# Designing an antibody against a bacterial GIY-YIG domain-containing protein

Target sequence: MEVTVYILRCADGSYYTGLTKQDIEARVWEHNAAIYDGYTRHRLPVELVFTETYDRILDAIVRERQIKGWSRVKKQALIAMNYEGLPELSKNRSKRSG

Starting antibody Fv, with heavy (HC) and light (LC) chains each numbered sequentially: VH: EVQLQQSGAELVKPGASVKLSCTASGFDVLFYFMHWVKQRPEQGLEWIGRIYSLDGIIKYDPKFQGKATITADTSSNTAYLQLSSLTSEDTAVYYCARLPPGDYWGQGTTLTVSS VL: DIVLTQSQKFMSTSVGDRVSVTCKASQNIGNLLAWYQQKPGQSPKALIYSASKRLSGVPDRFTGSGSGTDFTLTISNVQSEDLAEYFCQQVYSSVLTFGGGTKLEIK

A model of the two together, with the target as the first chain:
């Protein structure tokens, strides 16, 4: 069972970083519904712009914290490097250990 | 296979407290919103609240604030609903659930509050 | 506090018929509405989310429509196993609410 680190682009242009073991499409839907009552709730709609998968939760937590601390420009650079991954999520694995 | 196994029926006296359990298998409750829903024939379905264990945030319908306490134990993969100061209005079936798009409901626990 | 009104408490139909269950929200909720089925003696089961998206395993004779305040669950070619109570639910507010339910009887 994989852990996914993901980035959402919010309606105000800000970015949200999170992690999940749930199917990523379901998690994005939860953000766009009131079920996810946090940062993104007041910045809807949100759009999935990045994913990375990990076998171990600790590795995912470390990465998620790292990305959360990045500037907007650095997040945008990461997103741009992964532009081909979103329609074919399995392709993101080739970029995760760069 | 996903399952939510709820604890057995309870018959309790007014003024007591009860703690209902919901044990998950086939998924890790740490990563899912776990919801509690009350059902009475004349009142339909009432959302009580939910817990998301990954961020530790618990949300309640205000009318259940002070009545209900939702917790989870991720090591036992179990969510809990505690109801305090029981009255006849608390007699109901209680469900734990994941909601759409990953919809799954436990079998329900019947609570009867009777003097 | 979003109220969901299902004006028909009871509906009666026959196998093969087409029936529509309605739900009206007290404010605009976009498409953030789900439909549930509860058969006698069973737990609720979601049929539709996002107003029109069918969950896996739900027959395509169940169709959700509407947006904003007015929503409809349509059951075409009704089958005997569709005997159930049907509830709408909104997820627009952080306090989730359900409609009062519509009991469907099969003649």
């Amino acid at each position: 069972m994989e852990v996914t680190v993901y980035i959402l682009r919010c309606a105000d242009g800000s970015y949200y970083t999170g992690l999940t073991k749930q199917d990523i499409e379901a998690r994005v839907w939860e953000h766009n519904a009131a079920i996810y009552d946090g940062y993104t709730r007041h910045r809807l709609p949100v759009e999935l712009v990045f994913t990375e998968t990990y076998d171990r939760i600790l590795d995912a937590i470390v990465r998620e914290r790292q990305i959360k601390g990045w500037s907007r420009v650095k997040k945008q650079a990461l997103i741009a490097m992964n532009y081909e991954g979103l329609p074919e999520l399995s392709k993101n694995r080739s970029k995760r250990s760069g | 296979e996903v399952q939510l196994q709820q604890s057995g029926a309870e018959l309790v006296k007014p003024g007591a407290s009860v703690k209902l359990s919901c044990t998950a298998s086939g998924f890790d409750v740490l990563f899912y919103f776990m919801h509690w829903v009350k059902q009475r024939p004349e009142q339909g379905l009432e959302w009580i609240g939910r817990i998301y264990s990954l961020d530790g945030i618990i949300k309640y319908d205000p009318k259940f604030q002070g009545k209900a306490t939702i917790t989870a134990d991720t090591s036992s993969n179990t969510a809990y609903l505690q109801l305090s100061s029981l009255t006849s209005e608390d007699t109901a079936v209680y469900y734990c659930a994941r909601l759409p798009p990953g919809d799954y409901w436990g079998q329900g626990t019947t609570l009867t509050v009777s003097s | 506090d979003i109220v969901l009104t299902q004006s028909q408490k009871f509906m009666s139909t026959s196998v093969g018929d087409r029936v529509s269950v309605t739900c009206k929200a007290s404010q605009n909720i976009g498409n953030l509405l789900a439909w549930y089925q509860q058969k006698p003696g069973q737990s609720p089961k979601a049929l539709i989310y996002s107003a029109s998206k069918r969950l896996s395993g739900v027959p395509d004779r169940f169709t959700g429509s509407g947006s904003g305040t007015d929503f409809t669950l349509t059951i075409s070619n009704v089958q005997s196993e569709d005997l159930a109570e049907y509830f709408c639910q909104q997820v627009y507010s952080s306090v989730l609410t359900f409609g009062g339910g519509t009991k469907l009887e099969i003649k």

All structures and binding effects here are computed predictions, and none was measured in an experiment.

## The light chain's edge and neighboring loops

Q: What does tryptophan in place of LC Ser94, in CDR-L3, do?

A: It is predicted to be harmless, with no real gain. Serine rests against target Asp37, and the larger ring also reaches Arg41, but that extra contact apparently adds little. The starting sequence remains the working design.

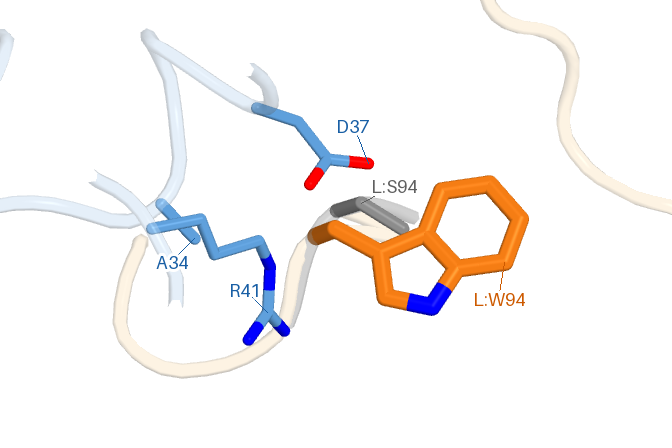
Tryptophan in place of LC Ser94 near target Asp37 and Arg41, with the old side chain gray, the new one orange and target residues blue. Only one of the repeated predictions is pictured each time, with dashes for its possible hydrogen bonds; the text follows the consensus of the predictions, so the two can differ.

Q: What about asparagine in place of LC Ser94, with phenylalanine in place of framework residue LC Tyr49?

A: The pair is predicted to be harmful. The original residues meet target Asp37 and Trp29, respectively. The variant cannot be placed reliably on the target, so the cause is unclear.

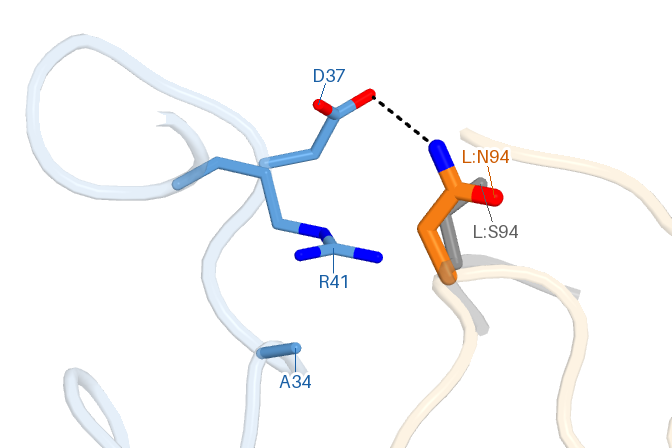
Asparagine in place of LC Ser94, near target Ala34, Asp37 and Arg41.

Q: How does a variant fare with phenylalanine in place of HC Leu30, histidine in place of HC Gly102 and valine in place of LC Ile29?

A: These are predicted to be harmless but bring no advance, and are not kept. HC Leu30 only grazes target Ile57, and the others make no lasting contact, so there may be little to lose. The new binding geometry is uncertain.

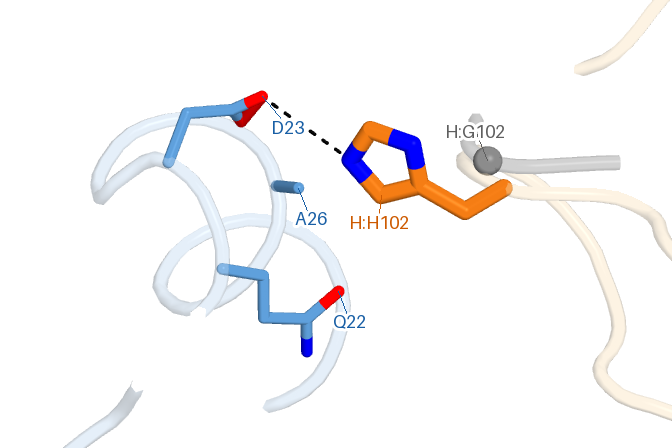
Histidine in place of HC Gly102, near target Gln22, Asp23 and Ala26.

## CDR-H1 and CDR-L3

Q: Suppose valine in place of LC Ile29 comes with glutamate in place of HC Tyr32 and leucine in place of LC Val91?

A: This combination is predicted to be harmful. HC Tyr32 lies against target Gln22, while LC Val91 nestles among target Trp29, Ala33 and Ile35 and shares a backbone hydrogen bond with Ala34. Either site could be disturbed, but no dependable model shows how.

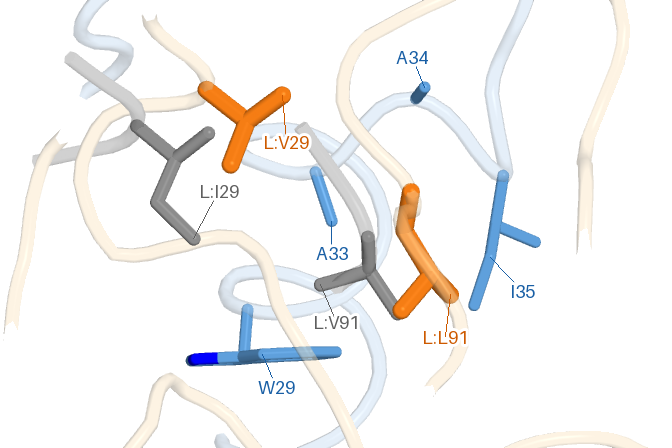
Leucine in place of LC Val91 and valine in place of LC Ile29, with target Trp29, Ala33, Ala34 and Ile35.

Q: What follows from aspartate in place of HC Phe31 and serine in place of HC Tyr32?

A: The prediction is that they are harmful. HC Phe31 covers target Val3, Leu19, Thr20, Lys21 and Ile57, and its neighbor meets Gln22. Small polar side chains probably cannot cover this largely nonpolar patch, though the variant's placement is unresolved.

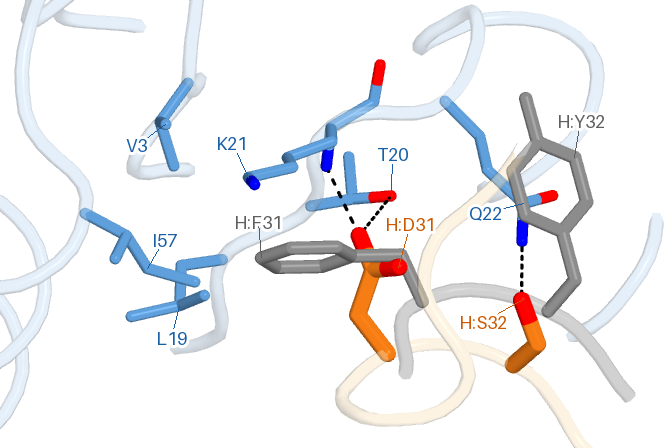
Aspartate in place of HC Phe31 and serine in place of HC Tyr32, near target Leu19, Lys21, Gln22 and Ile57.

Q: And tyrosine in place of HC Phe33, lysine in place of HC Pro100 and threonine in place of LC Ser94?

A: Together they are predicted to be harmful. HC Phe33 fits against target Glu30, Ile35 and Tyr36, HC Pro100 skims Trp29 and Ile35, and LC Ser94 meets Asp37. A hydroxyl or charge may sit poorly near Ile35, but there is no trustworthy structure to confirm it.

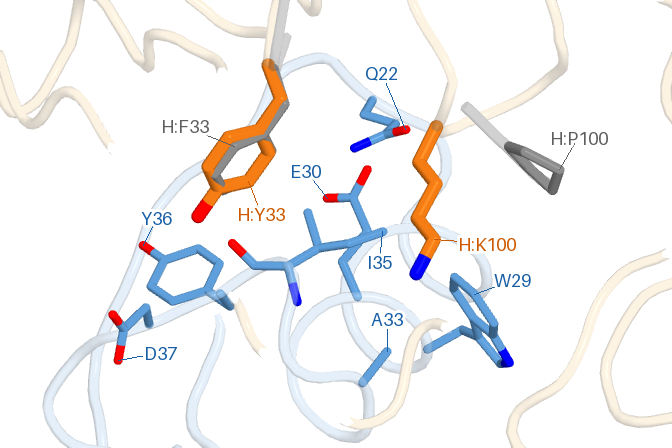
Tyrosine in place of HC Phe33 and lysine in place of HC Pro100, overlaid on the earlier pose near target Trp29, Glu30, Ile35 and Tyr36.

Q: What happens with alanine in place of HC Phe33, lysine in place of LC Tyr49 and asparagine in place of LC Ser93?

A: This variant is predicted to be harmful. It removes the rings facing target Ile35 and Trp29, whereas LC Ser93 only brushes Ala34 and Arg41. Lost packing is plausible, though the new arrangement is uncertain.

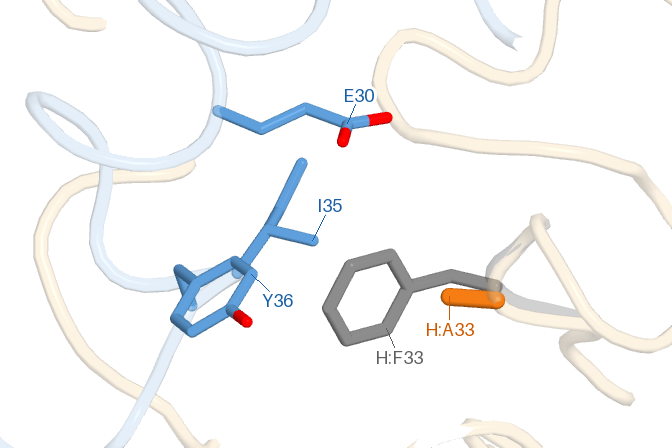
Alanine in place of HC Phe33, overlaid on the earlier pose near target Glu30, Ile35 and Tyr36.

Q: What does tyrosine in place of LC Val91 do alone?

A: It is predicted to be harmful. The site lined by target Trp29, Ala33 and Ile35 is nonpolar and may not accept tyrosine's shape or hydroxyl. No reliable complex emerges to settle this.

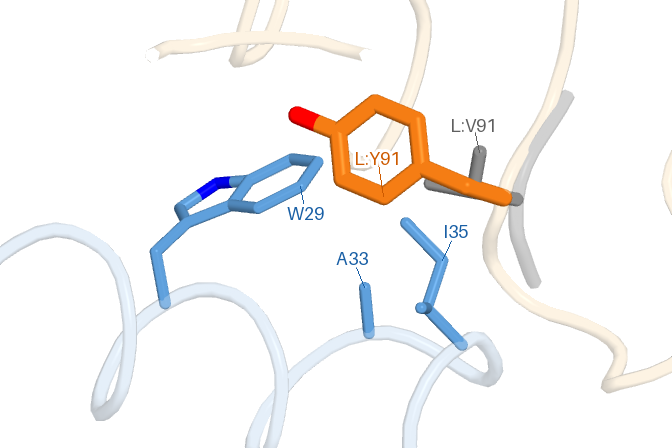
Tyrosine in place of LC Val91, overlaid on the earlier pose near target Trp29, Ala33 and Ile35.

Q: How about isoleucine in place of HC Phe31, tyrosine in place of HC Phe33 and phenylalanine in place of LC Tyr49?

A: Modest as they look, these substitutions are predicted to be harmful. They alter the rings facing target Leu19, Tyr36 and Trp29, respectively. With the new contacts unknown, none can be singled out.

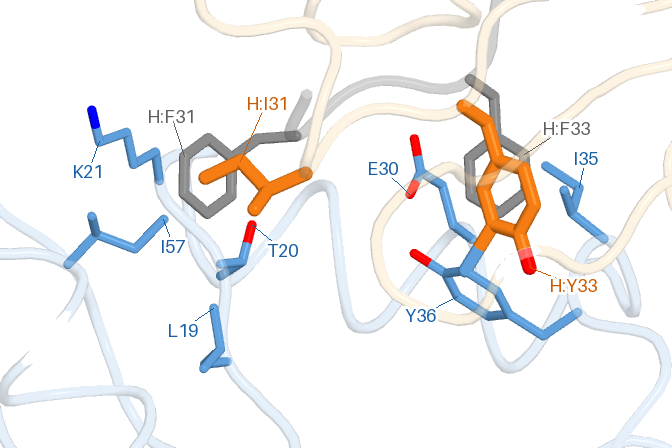
Isoleucine in place of HC Phe31 and tyrosine in place of HC Phe33, near target Leu19, Lys21, Ile35 and Tyr36.

Q: What comes of tryptophan in place of HC Phe33 and phenylalanine in place of LC Val91?

A: The pair is predicted to be helpful, and both enter the working design. LC Phe91 lies against target Trp29 and Ile35, giving up Ala33. HC Trp33 keeps only Tyr36, while HC Arg50 now leans on Ile35. A ring without a hydroxyl may suit LC position 91, although its effect is not isolated.

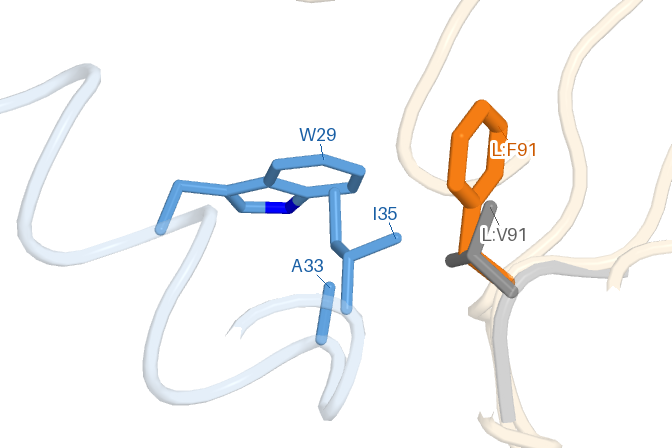
Phenylalanine in place of LC Val91, near target Trp29, Ala33 and Ile35.

Q: What about tryptophan in place of HC Phe31, phenylalanine in place of HC Trp33 and asparagine in place of HC Gly102?

A: The set is predicted to be helpful and is carried forward. HC Trp31 reaches target Val3, which the smaller ring no longer touches in the preceding design, but loses a backbone hydrogen bond to Arg27. The restored HC Phe33 regains target Glu30 and Ile35. In CDR-H3, Asn102 hydrogen-bonds to target Gln22, which glycine did not. Any of these could contribute.

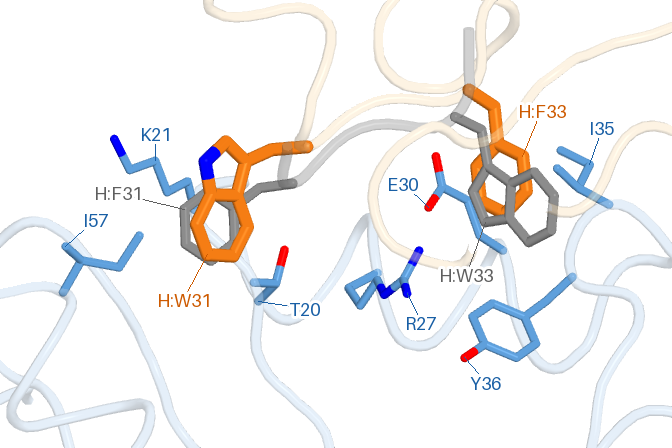
Tryptophan in place of HC Phe31 and phenylalanine in place of HC Trp33, near target Lys21, Glu30, Ile35, Tyr36 and Ile57.

Q: Does proline in place of LC Val95 matter?

A: It is predicted to be helpful and joins the working design. Neither residue holds a contact with the target, although LC Ser50 now meets target Trp29. Proline restricts the backbone and may steady CDR-L3, but the contacts alone do not explain the gain.

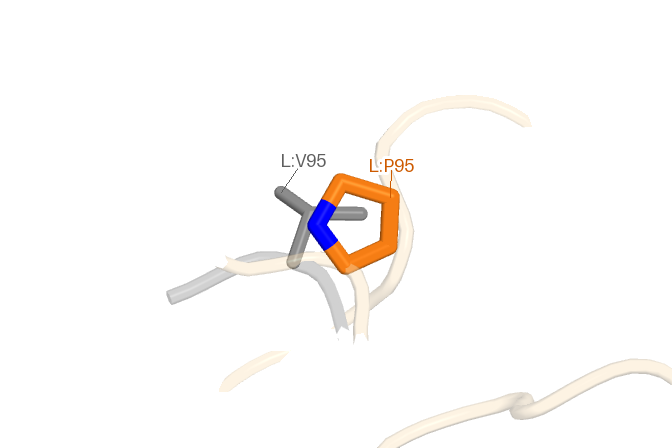
Proline in place of LC Val95, with no target residue near enough to draw.

Q: What do tyrosine in place of LC Phe91 and lysine in place of LC Tyr92 do?

A: They are predicted to be very harmful. LC Tyr91 trades target Ile35 for Ala33, and LC Ser50 and LC Leu96 lose their contacts. LC Lys92, like its predecessor, only grazes target Ala34 and Arg41. Given tyrosine's earlier result, the hydroxyl is suspect, though a positive charge near Arg41 could also hurt.

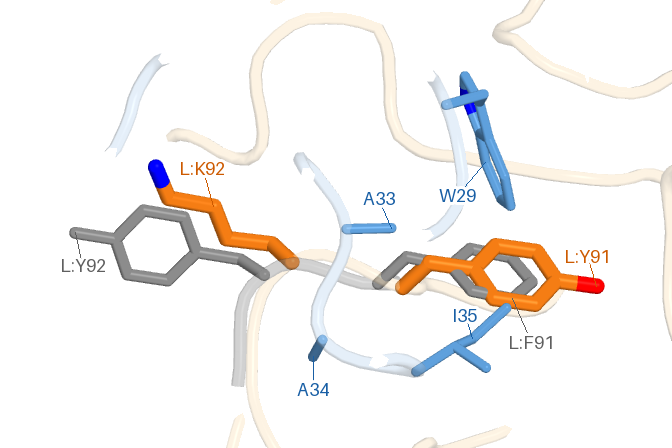
Tyrosine in place of LC Phe91 and lysine in place of LC Tyr92, near target Trp29, Ala33, Ala34 and Ile35.

## CDR-H2 and the surrounding loops

Q: What is the effect of glutamate in place of both HC Tyr32 and HC Asp55, with leucine in place of LC Phe91?

A: The variant is predicted to be strongly harmful. HC Glu32 forms a salt bridge with target Arg27 but sits near the like-charged Glu30, and HC Asn102 loses the hydrogen bond it makes to Glu30 in the working design. LC Leu91 lets go of target Ile35. These changes seem to outweigh new hydrogen bonds from HC Glu55 to target Tyr16 and Tyr36.

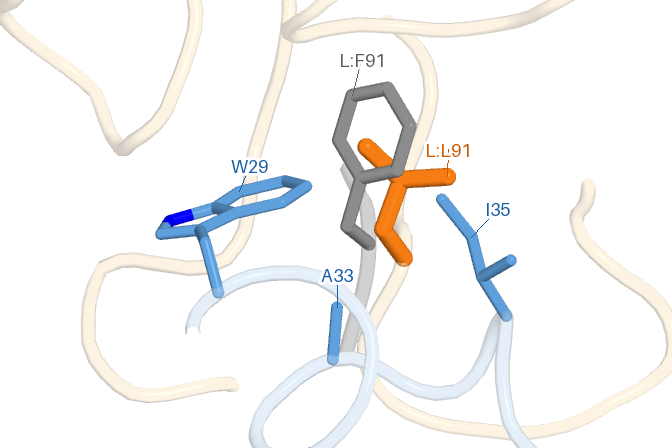
Leucine in place of LC Phe91, near target Trp29, Ala33 and Ile35.

Q: And if glutamate in place of HC Asp55 comes with leucine in place of HC Ile57 and aspartate in place of LC Ser93?

A: This set is predicted to be helpful and becomes the working design. All three old residues met the target only lightly. The longer HC Glu55 hydrogen-bonds to target Tyr16 and Tyr36, HC Leu57 settles against Tyr36, and LC Asp93 forms a salt bridge with Arg41. Each looks well matched, but their shares cannot be separated.

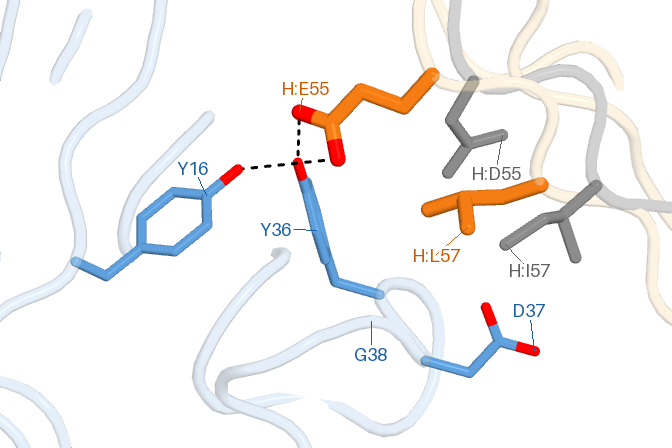
Glutamate in place of HC Asp55 and leucine in place of HC Ile57, near target Tyr16, Tyr36 and Asp37.

## Around target Gln22, Trp29 and Glu30

Q: What happens with phenylalanine in place of HC Trp31, serine in place of HC Asn102 and leucine in place of LC Phe91?

A: The change is predicted to be harmful. HC Phe31 loses target Val3 and Leu19, and HC Ser102 gives up the hydrogen bond to Glu30. LC Leu91 keeps the same partners. The smaller side chains probably fill the interface less fully.

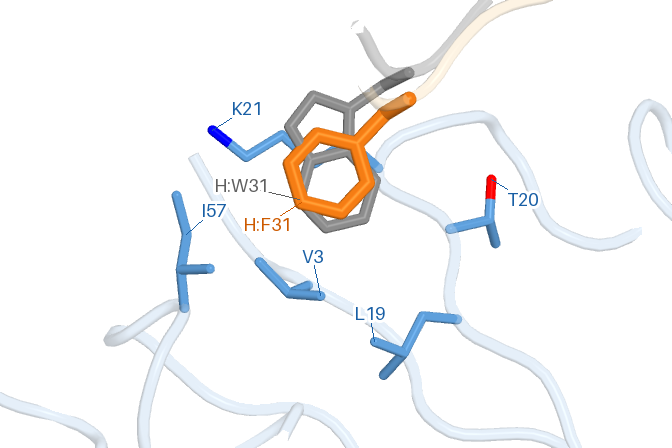
Phenylalanine in place of HC Trp31, near target Val3, Leu19, Thr20, Lys21 and Ile57.

Q: What about glutamate in place of HC Tyr32 with leucine in place of LC Phe91?

A: The pair is predicted to be severely harmful. LC Leu91 again keeps its partners. HC Glu32 gains a hydrogen bond to target Gln22 and a salt bridge to Arg27, yet lies close to Glu30, which loses contact with HC Phe33 and HC Asn102. Charge repulsion is a likely cause, though leucine may share the blame.

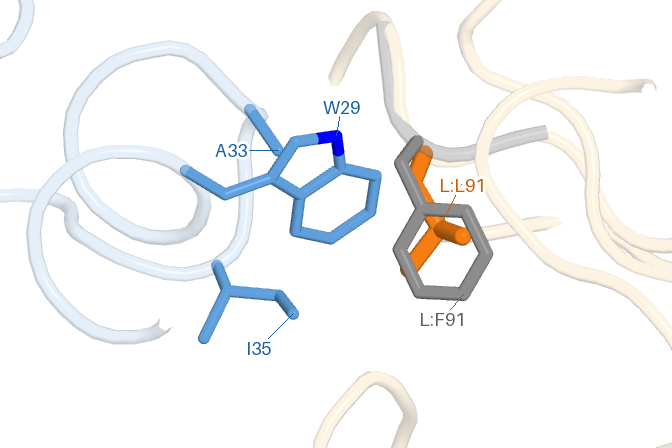
Leucine in place of LC Phe91, beside target Trp29, Ala33 and Ile35.

## What the target asks of a binder

The best design carries HC Trp31, Glu55, Leu57 and Asn102 with LC Phe91, Asp93 and Pro95. It is predicted to bind far better than the start, with a confidently modelled interface.

Final sequence: VH: EVQLQQSGAELVKPGASVKLSCTASGFDVLWYFMHWVKQRPEQGLEWIGRIYSLEGLIKYDPKFQGKATITADTSSNTAYLQLSSLTSEDTAVYYCARLPPNDYWGQGTTLTVSS VL: DIVLTQSQKFMSTSVGDRVSVTCKASQNIGNLLAWYQQKPGQSPKALIYSASKRLSGVPDRFTGSGSGTDFTLTISNVQSEDLAEYFCQQFYDSPLTFGGGTKLEIK

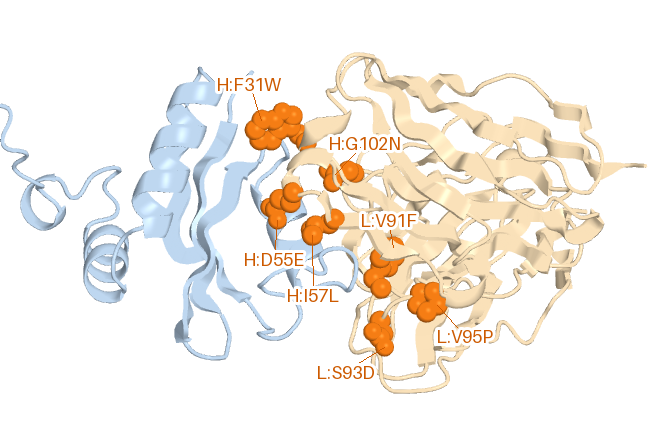
The final complex, with the target pale blue, the binder pale orange and side chains that differ from the start as orange spheres.

The predictions favor a core of aromatic rings: HC Trp31 over target Val3, Leu19 and Ile57, HC Phe33 against Ile35 and Tyr36, and LC Phe91 against Trp29 and Ile35. They also favor keeping HC Tyr32 beside target Gln22 and LC Tyr49 beside Trp29.

Around that core, the favored designs pair HC Glu55 with target Tyr16 and Tyr36, HC Leu57 with Tyr36, neutral HC Asn102 with Glu30, and acidic LC Asp93 with Arg41. Proline at LC position 95 appears to help indirectly.

The predictions argue against tyrosine at LC position 91. Less certainly, since these substitutions only appear in combinations, they disfavor leucine there, smaller side chains at HC positions 31 and 33, tyrosine at HC position 33, and a negative charge at HC position 32, near target Glu30.